Biochemist: The target is a RelE/StbE family addiction module toxin from Lancefieldella rimae, and the binder is a nanobody.

Target: MTYEIRFTKTARRQIHEITFYLKKLGPAAANRFLENLRNQIKLLESGVIDYGKSHIKELAAVDIHSCLAGKYVLLYRVLDGTIVILSVFHGSQDYAKLFRESPCGV

Starting nanobody: DVQLVESGGGSVQAGGSLRLSCAASGRTSSRNIMAWFRQAPGKEREFVVAINRFDGSTSYADSVKGRFTISVDNAKDTVYLQMNSLKPEDTAVYYCAADIFDLPDEDFYSYWGLGTQVTVSS

The predicted pose of the binder on its target:
């Protein structure tokens, strides 16, 4: 089964912010981040890999899935035929806390 | 996995109009954002406009705001660029580009068409 992939406004903003930060360190870092994201998005779209719900109980309880794109964590929800990328965080962040603190904006 | 085919280029007099088309096919997640770039002779390729197919939002380069309009026909997987009030400095090869992310820098677009020439005479 192939999924449609959508991004929330929050996820798009986070990707932009991460990319801008990494480009200050050098174009290679930004390109590597985006390539890792593209590859992971292709895997999610294919439906071949089921990463399951997040290992973090608070996130799993609200039906949130997670997977890695390099050093970054994608938080997403699986809907009927669609995967919605909710947020992108660095794996070292307390992303469960940061996600809970996100306002009701998308 | 994504193919982009531009059409609609040509020659016009200054003040004229042209409409470019970009027909897209292939993996939909790789073309959530569709954009136009252009490259004039001897210059680097520059961002013109992008549209997010998901929410319809657009972003325009300052040099084309008010003159150029991007639109999308999702049923035909085609993006259009209506170019009005054309100036000689708009002369360039126009490229359709696609990617997942809505970033204006060409380095962040994975898929490109072959380009279509637009020539604006004074």
């Amino acid at each position: 089964m192939t999924y449609e992939i959508r991004f929330t406004k929050t996820a798009r903003r986070q990707i932009h912010e991460i990319t801008f930060y990494l480009k200050k360190l050098g174009p290679a870092a930004a390109n590597r981040f985006l390539e890792n994201l593209r590859n992971q998005i292709k895997l999610l779209e294919s439906g071949v890999i089921d990463y399951g719900k997040s290992h973090i109980k608070e996130l799993a309880a609200v039906d949130i899935h997670s997977c890695l794109a390099g050093k970054y964590v994608l938080l997403y929800r699986v809907l009927d035929g669609t995967i919605v990328i909710l947020s992108v965080f660095h794996g070292s962040q307390d992303y469960a806390k940061l996600f809970r603190e996100s306002p009701c904006g998308v | 996995d994504v193919q982009l085919v531009e059409s609609g280029g040509g020659s016009v007099q200054a003040g004229g109009s042209l409409r470019l088309s970009c027909a897209a096919s292939g993996r939909t997640s790789s073309r959530n954002i569709m954009a136009w770039f252009r490259q004039a002779p001897g210059k680097e390729r520059e961002f013109v406009v992008a549209i997010n197919r998901f929410d319809g939002s657009t972003s325009y380069a300052d040099s084309v705001k008010g003159r150029f309009t991007i639109s999308v026909d999702n049923a035909k997987d085609t993006v259009y660029l209506q170019m009005n009030s054309l100036k000689p400095e708009d002369t360039a090869v126009y490229y359709c580009a696609a990617d997942i992310f809505d970033l204006p820098d060409e380095d962040f677009y994975s898929y490109w068409g072959l380009g279509t020439q637009v020539t604006v005479s004074s």

Where is the site?

Structural biologist: It spans the target's helices and a neighbouring strand, where hydrophobic residues such as Phe7, Leu34 and Ile41 lie among basic ones, including Arg12, Lys23 and Arg38. Numbering is sequential along each chain, not an antibody scheme. All structures and outcomes here are computed, not measured.

Biochemist: In the binder, CDR2 Phe54 lies against target Arg6, and CDR3 Phe101 against Phe7, Ile15, Leu34, Leu37 and Arg38. What would you expect F54E with F101W to do to binding?

Structural biologist: Probably nothing, by prediction, so the starting design remains the parent. This candidate's pose is too uncertain to explain why.

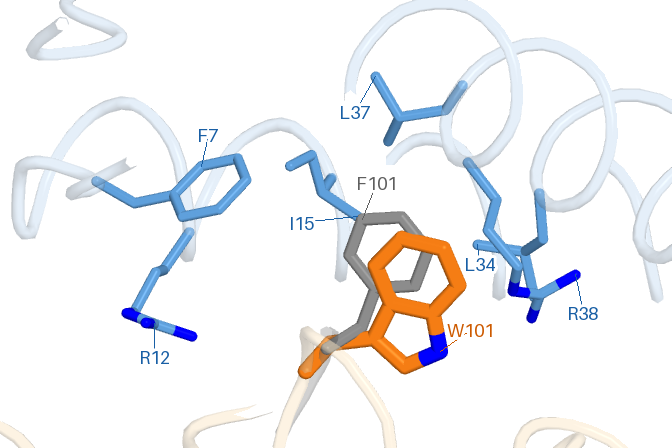
F101W near target Phe7 and Leu34, with the old side chain gray, the new orange and target residues blue. In every panel, a dashed line is a polar contact in that particular model; the text follows the consensus of the predictions, so the two can differ.

Biochemist: CDR2 Asp55 forms a salt bridge with target Arg12. CDR3 Phe108 touches target Thr19, Ala30 and Leu34, and its backbone hydrogen-bonds to Arg38. Does D55Q with F108L bind more tightly?

Structural biologist: No, predicted binding is essentially unchanged. Gln55 loses the bridge, and Leu108 retains only Leu34 and the backbone bond. Elsewhere some packing disappears, but binder Pro104 and Asp107 reach target Thr19 and Lys23, perhaps compensating.

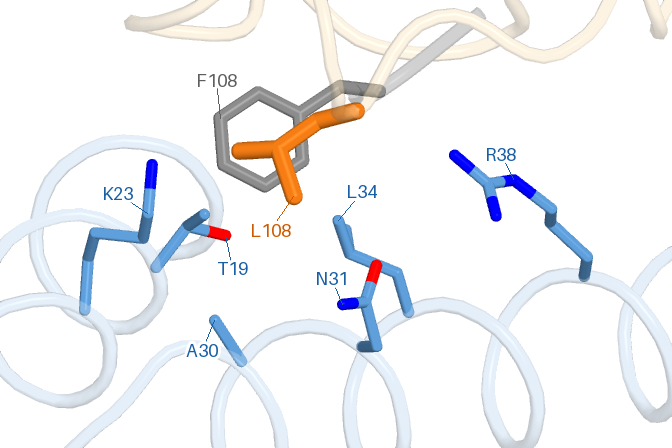
F108L beside target Thr19, Ala30, Leu34 and Arg38.

Biochemist: In CDR3, Ile100 sits against target Phe7, Arg38 and Ile41, while Ser110 hydrogen-bonds to Arg38. Does I100L with S110A improve complementarity?

Structural biologist: No, modelled binding stays level. Leu100 keeps the same partners and Ala110 rests against Arg38, suggesting the serine's hydrogen bond is dispensable.

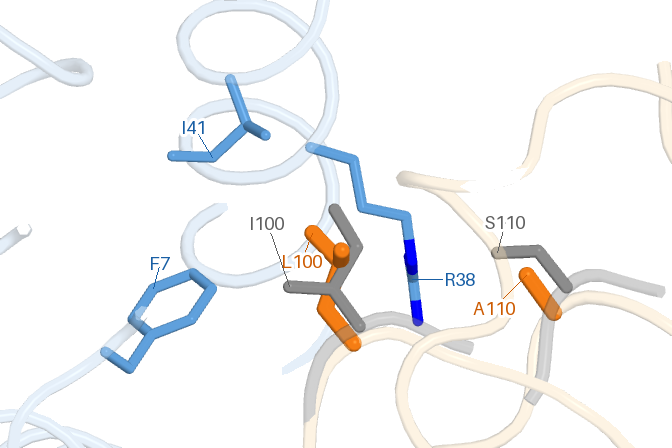
I100L and S110A with target Phe7, Arg38 and Ile41.

Biochemist: I'm thinking about F101Y with F108W, changing both CDR3 rings that touch target Leu34. Worth it?

Structural biologist: Probably not; binding is predicted to fall. No reliable pose emerges, but a hydroxyl in hydrophobic surroundings, or the bulkier ring at 108, may fit poorly.

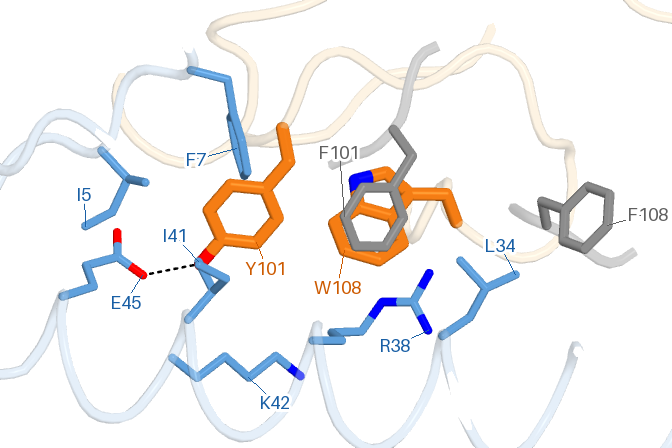
F101Y and F108W with target Phe7, Leu34, Arg38 and Ile41.

Biochemist: CDR3 Asp105 pairs with target Lys23, and binder Tyr111 hydrogen-bonds to target Lys42. Is D105N with Y111D tolerated?

Structural biologist: No, predicted affinity drops. The new contacts are uncertain, though neutralizing Asp105 would remove a salt bridge, which may contribute.

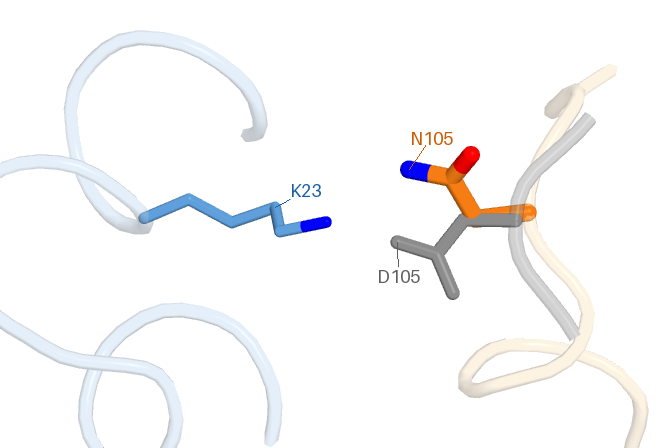
D105N beside target Lys23.

Biochemist: CDR1 Arg27 touches target Lys42 and forms a salt bridge with Glu45. What should R27K do, together with F54N beside target Arg6?

Structural biologist: Probably nothing to computed binding. Lysine preserves the positive charge, but neither new side chain can be placed reliably.

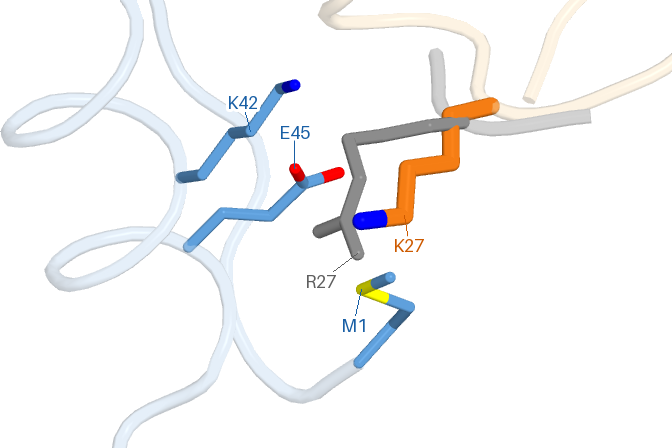
R27K with target Lys42 and Glu45.

Biochemist: F54S with F101V replaces the rings against target Arg6 and the hydrophobic patch around Phe7. Does this candidate bind more tightly than the parent?

Structural biologist: No, predicted binding is weaker. The geometry is unresolved; valine may be too small to fill Phe101's space, although Ser54 could also matter.

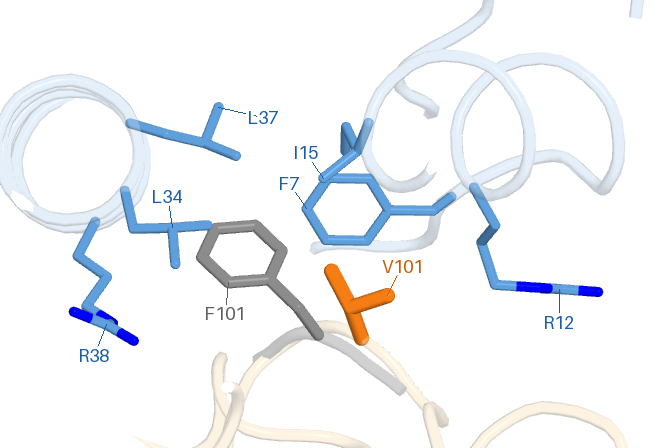
F101V among target Phe7, Ile15, Leu34 and Leu37.

Biochemist: CDR1 Ser29 hydrogen-bonds to target Glu45. Does S29G, with I100M beside target Phe7, Arg38 and Ile41, improve the fit?

Structural biologist: No, expected binding is about the same. Met100 keeps those partners, while Gly29 only grazes Glu45. Binder Arg27 and Ser110 lose contacts and its Arg31 approaches like-charged target Lys42, but binder Ser30 meets target Ile5, possibly offsetting that.

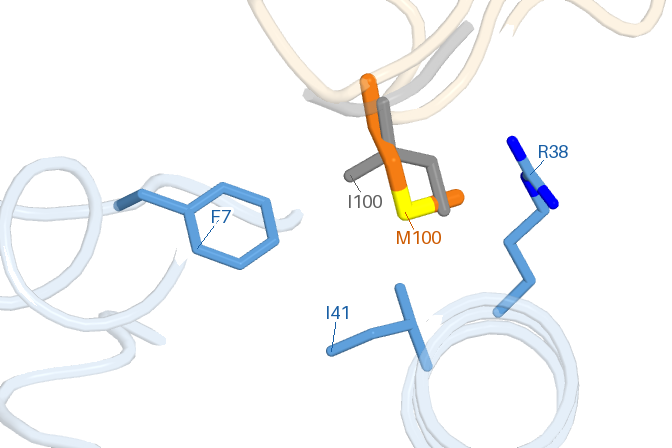
I100M with target Phe7, Arg38 and Ile41.

Biochemist: CDR3 Asp99 forms a salt bridge with target Arg38. Is D99E worth trying, with F101Y in the hydrophobic patch?

Structural biologist: Probably not; computed binding declines, so the starting design is still the parent. There is no dependable pose. Both Tyr101 candidates fare worse, hinting that the hydroxyl is unwelcome, though neither isolates it.

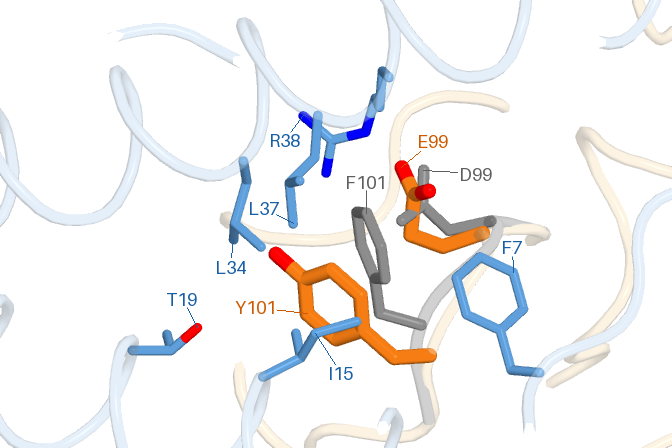
D99E and F101Y, laid onto the parent's pose, with target Phe7, Leu34 and Arg38.

Biochemist: CDR1 Asn32 only brushes target Ile5 and Phe7. Is N32Q, with F54L beside target Arg6, tolerated?

Structural biologist: Yes, and predicted affinity improves greatly, making this the parent. Gln32 hydrogen-bonds to target Arg12 and the Ile5 backbone, and binder Ile100's backbone also bonds to Arg12. Leu54 just skims Ile5 and Arg6. Glutamine's longer reach plausibly helps, but the substitutions cannot be credited separately.

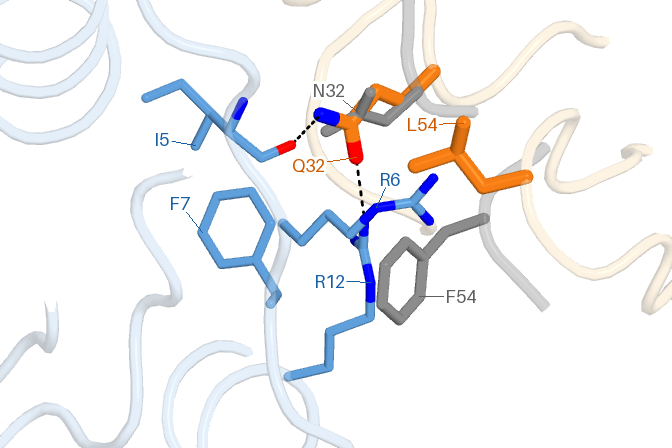
N32Q and F54L with target Ile5, Arg6 and Arg12.

Biochemist: In CDR3, Asp107 grazes target Asn31, and Tyr109 has no stable target contact. What do you expect from D107E with Y109W?

Structural biologist: Stronger binding is predicted, and both carry forward. Glu107 lightly touches target Lys23, Pro27 and Asn31, while Trp109 finds no lasting partner, so the contacts don't explain the gain.

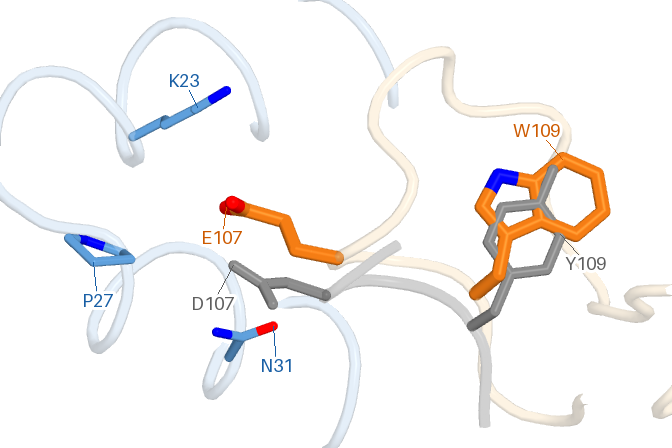
D107E and Y109W with target Lys23, Pro27 and Asn31.

Biochemist: The binder's Arg31, in CDR1, makes no consistent target contact. Does R31N bind more tightly?

Structural biologist: Yes, by prediction, and it becomes the parent. The asparagine makes none either, but binder Ser29 gains packing with target Ile5 and a backbone hydrogen bond to Glu45, and binder Phe101 reaches Ile41. Binder Asp1 and Arg27 lose their salt bridges. Removing positive charge near a basic surface may let the loop settle differently.

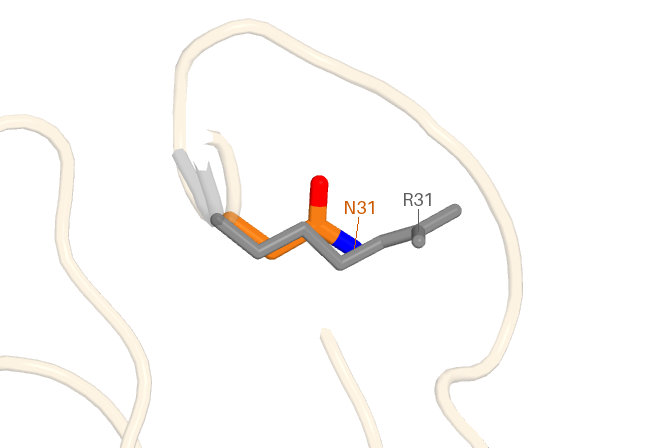
R31N, with no target residue close enough to draw.

Biochemist: CDR1 Arg27 now lacks a steady partner, while Ser29 contacts target Ile5 and Glu45. Does R27Y with S29I improve complementarity?

Structural biologist: Yes, modelled binding improves, and both are kept. Ile29 nestles against target Ile5, Ile41, Lys42 and Glu45, retaining the backbone hydrogen bond. Tyr27 has no stable contact, so added hydrophobic packing at 29 is the likelier, though unproven, cause.

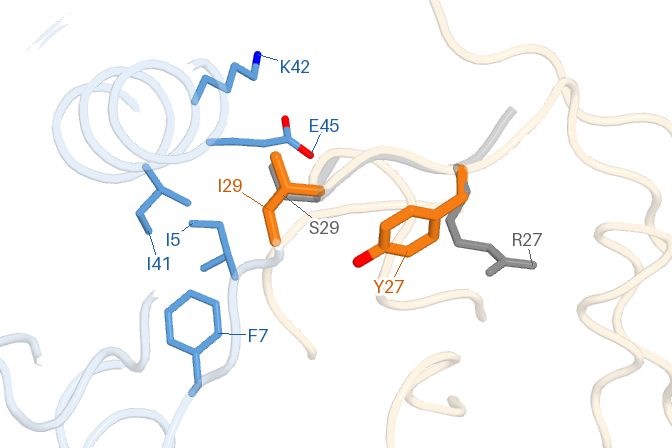
R27Y and S29I with target Ile5, Ile41, Lys42 and Glu45.

Biochemist: Binder Leu54 now rests on target Glu4 and Arg6, and binder Ser110 hydrogen-bonds to Arg38. Is L54Y with S110F worthwhile?

Structural biologist: Probably not; predicted binding falls sharply, and the parent stays. The pose is uncertain, but since alanine is tolerated at 110, phenylalanine may be crowding Arg38.

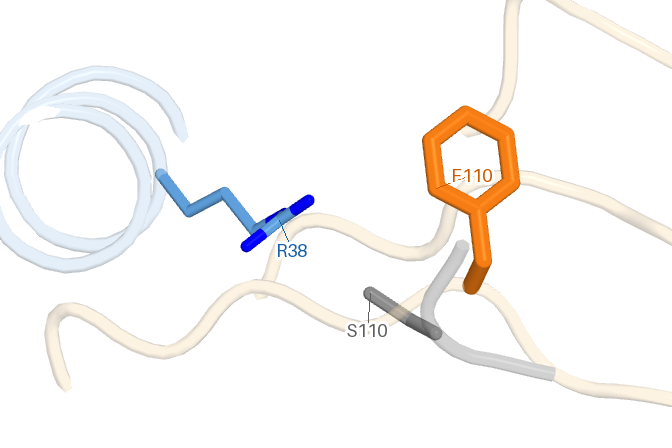
S110F, laid onto the parent's pose, beside target Arg38.

Biochemist: Binder Gln32 hydrogen-bonds to the target's Ile5 backbone, and CDR2 Asn52 brushes target Arg12. Is Q32Y with N52W tolerated?

Structural biologist: No, much predicted affinity is lost, so neither is kept. Trp52 lies against Arg12, but Tyr32 has no lasting contact. Binder Ile29 loses its backbone bond to Glu45, and Ile100 its packing with Phe7. The larger rings may disturb the fit along the strand.

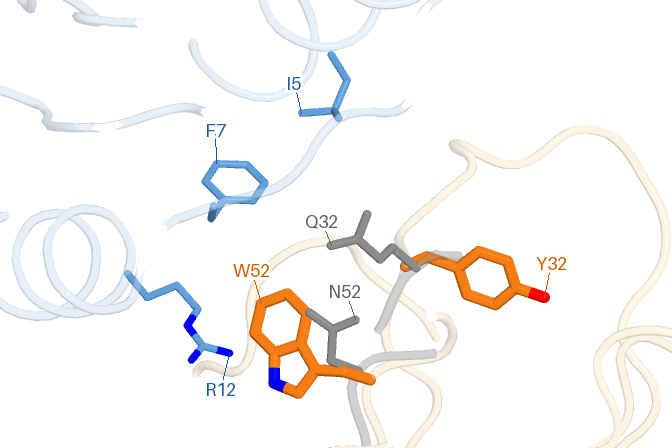
Q32Y and N52W with target Ile5, Phe7 and Arg12.

Biochemist: Binder Leu54 touches target Glu4 and Arg6, and binder Asp99 pairs with Arg38. What would L54S with D99E do to binding?

Structural biologist: Weaken it greatly, the prediction says. No trustworthy pose results. Serine may sacrifice packing, and the longer glutamate may misalign the salt bridge.

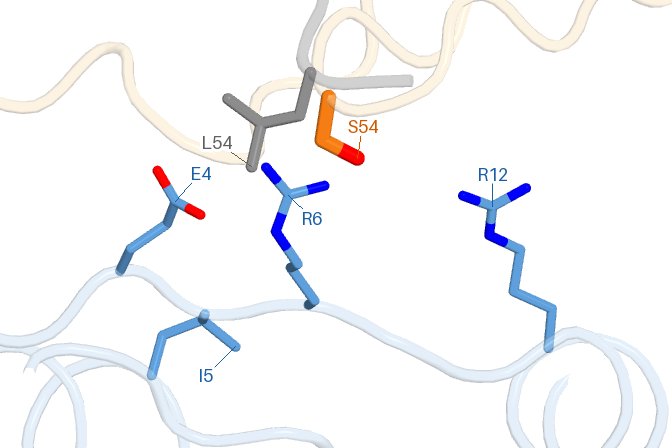
L54S, laid onto the parent's pose, with target Glu4 and Arg6.

Biochemist: Which design is best overall?

Structural biologist: The one carrying R27Y, S29I, R31N, N32Q, F54L, D107E and Y109W. It is predicted to bind far better than the start, with a confidently modelled interface.

Final nanobody: DVQLVESGGGSVQAGGSLRLSCAASGYTISNQIMAWFRQAPGKEREFVVAINRLDGSTSYADSVKGRFTISVDNAKDTVYLQMNSLKPEDTAVYYCAADIFDLPDEEFWSYWGLGTQVTVSS

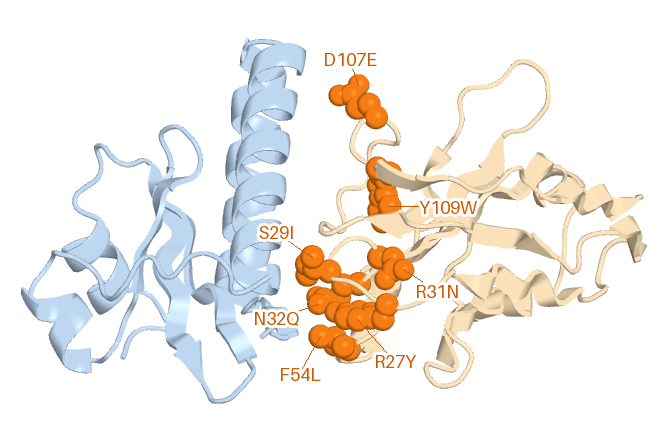
The final complex, with the target pale blue, the binder pale orange and side chains that differ from the start as orange spheres.

Biochemist: So what does this target want from a binder?

Structural biologist: The predictions favor a hydrophobic CDR3 core, with Ile100, Phe101, Leu103 and Phe108 covering the target's surface around Phe7, Leu34 and Ile41. Acidic binder Asp99 and Asp105 flank it, pairing with target Arg38 and Lys23. Leucine or methionine appears acceptable at 100, and leucine at 108.

Along the target's strand, they favor aliphatic side chains at binder positions 29 and 54, glutamine at 32 to reach the Ile5 backbone, and neutral asparagine over arginine at 31.

They disfavor tyrosine or valine at 101, lengthening Asp99, neutralizing Asp105, serine at 54, and large rings at 32, 52 or 110. Those warnings all come from paired substitutions, so individual blame remains an inference.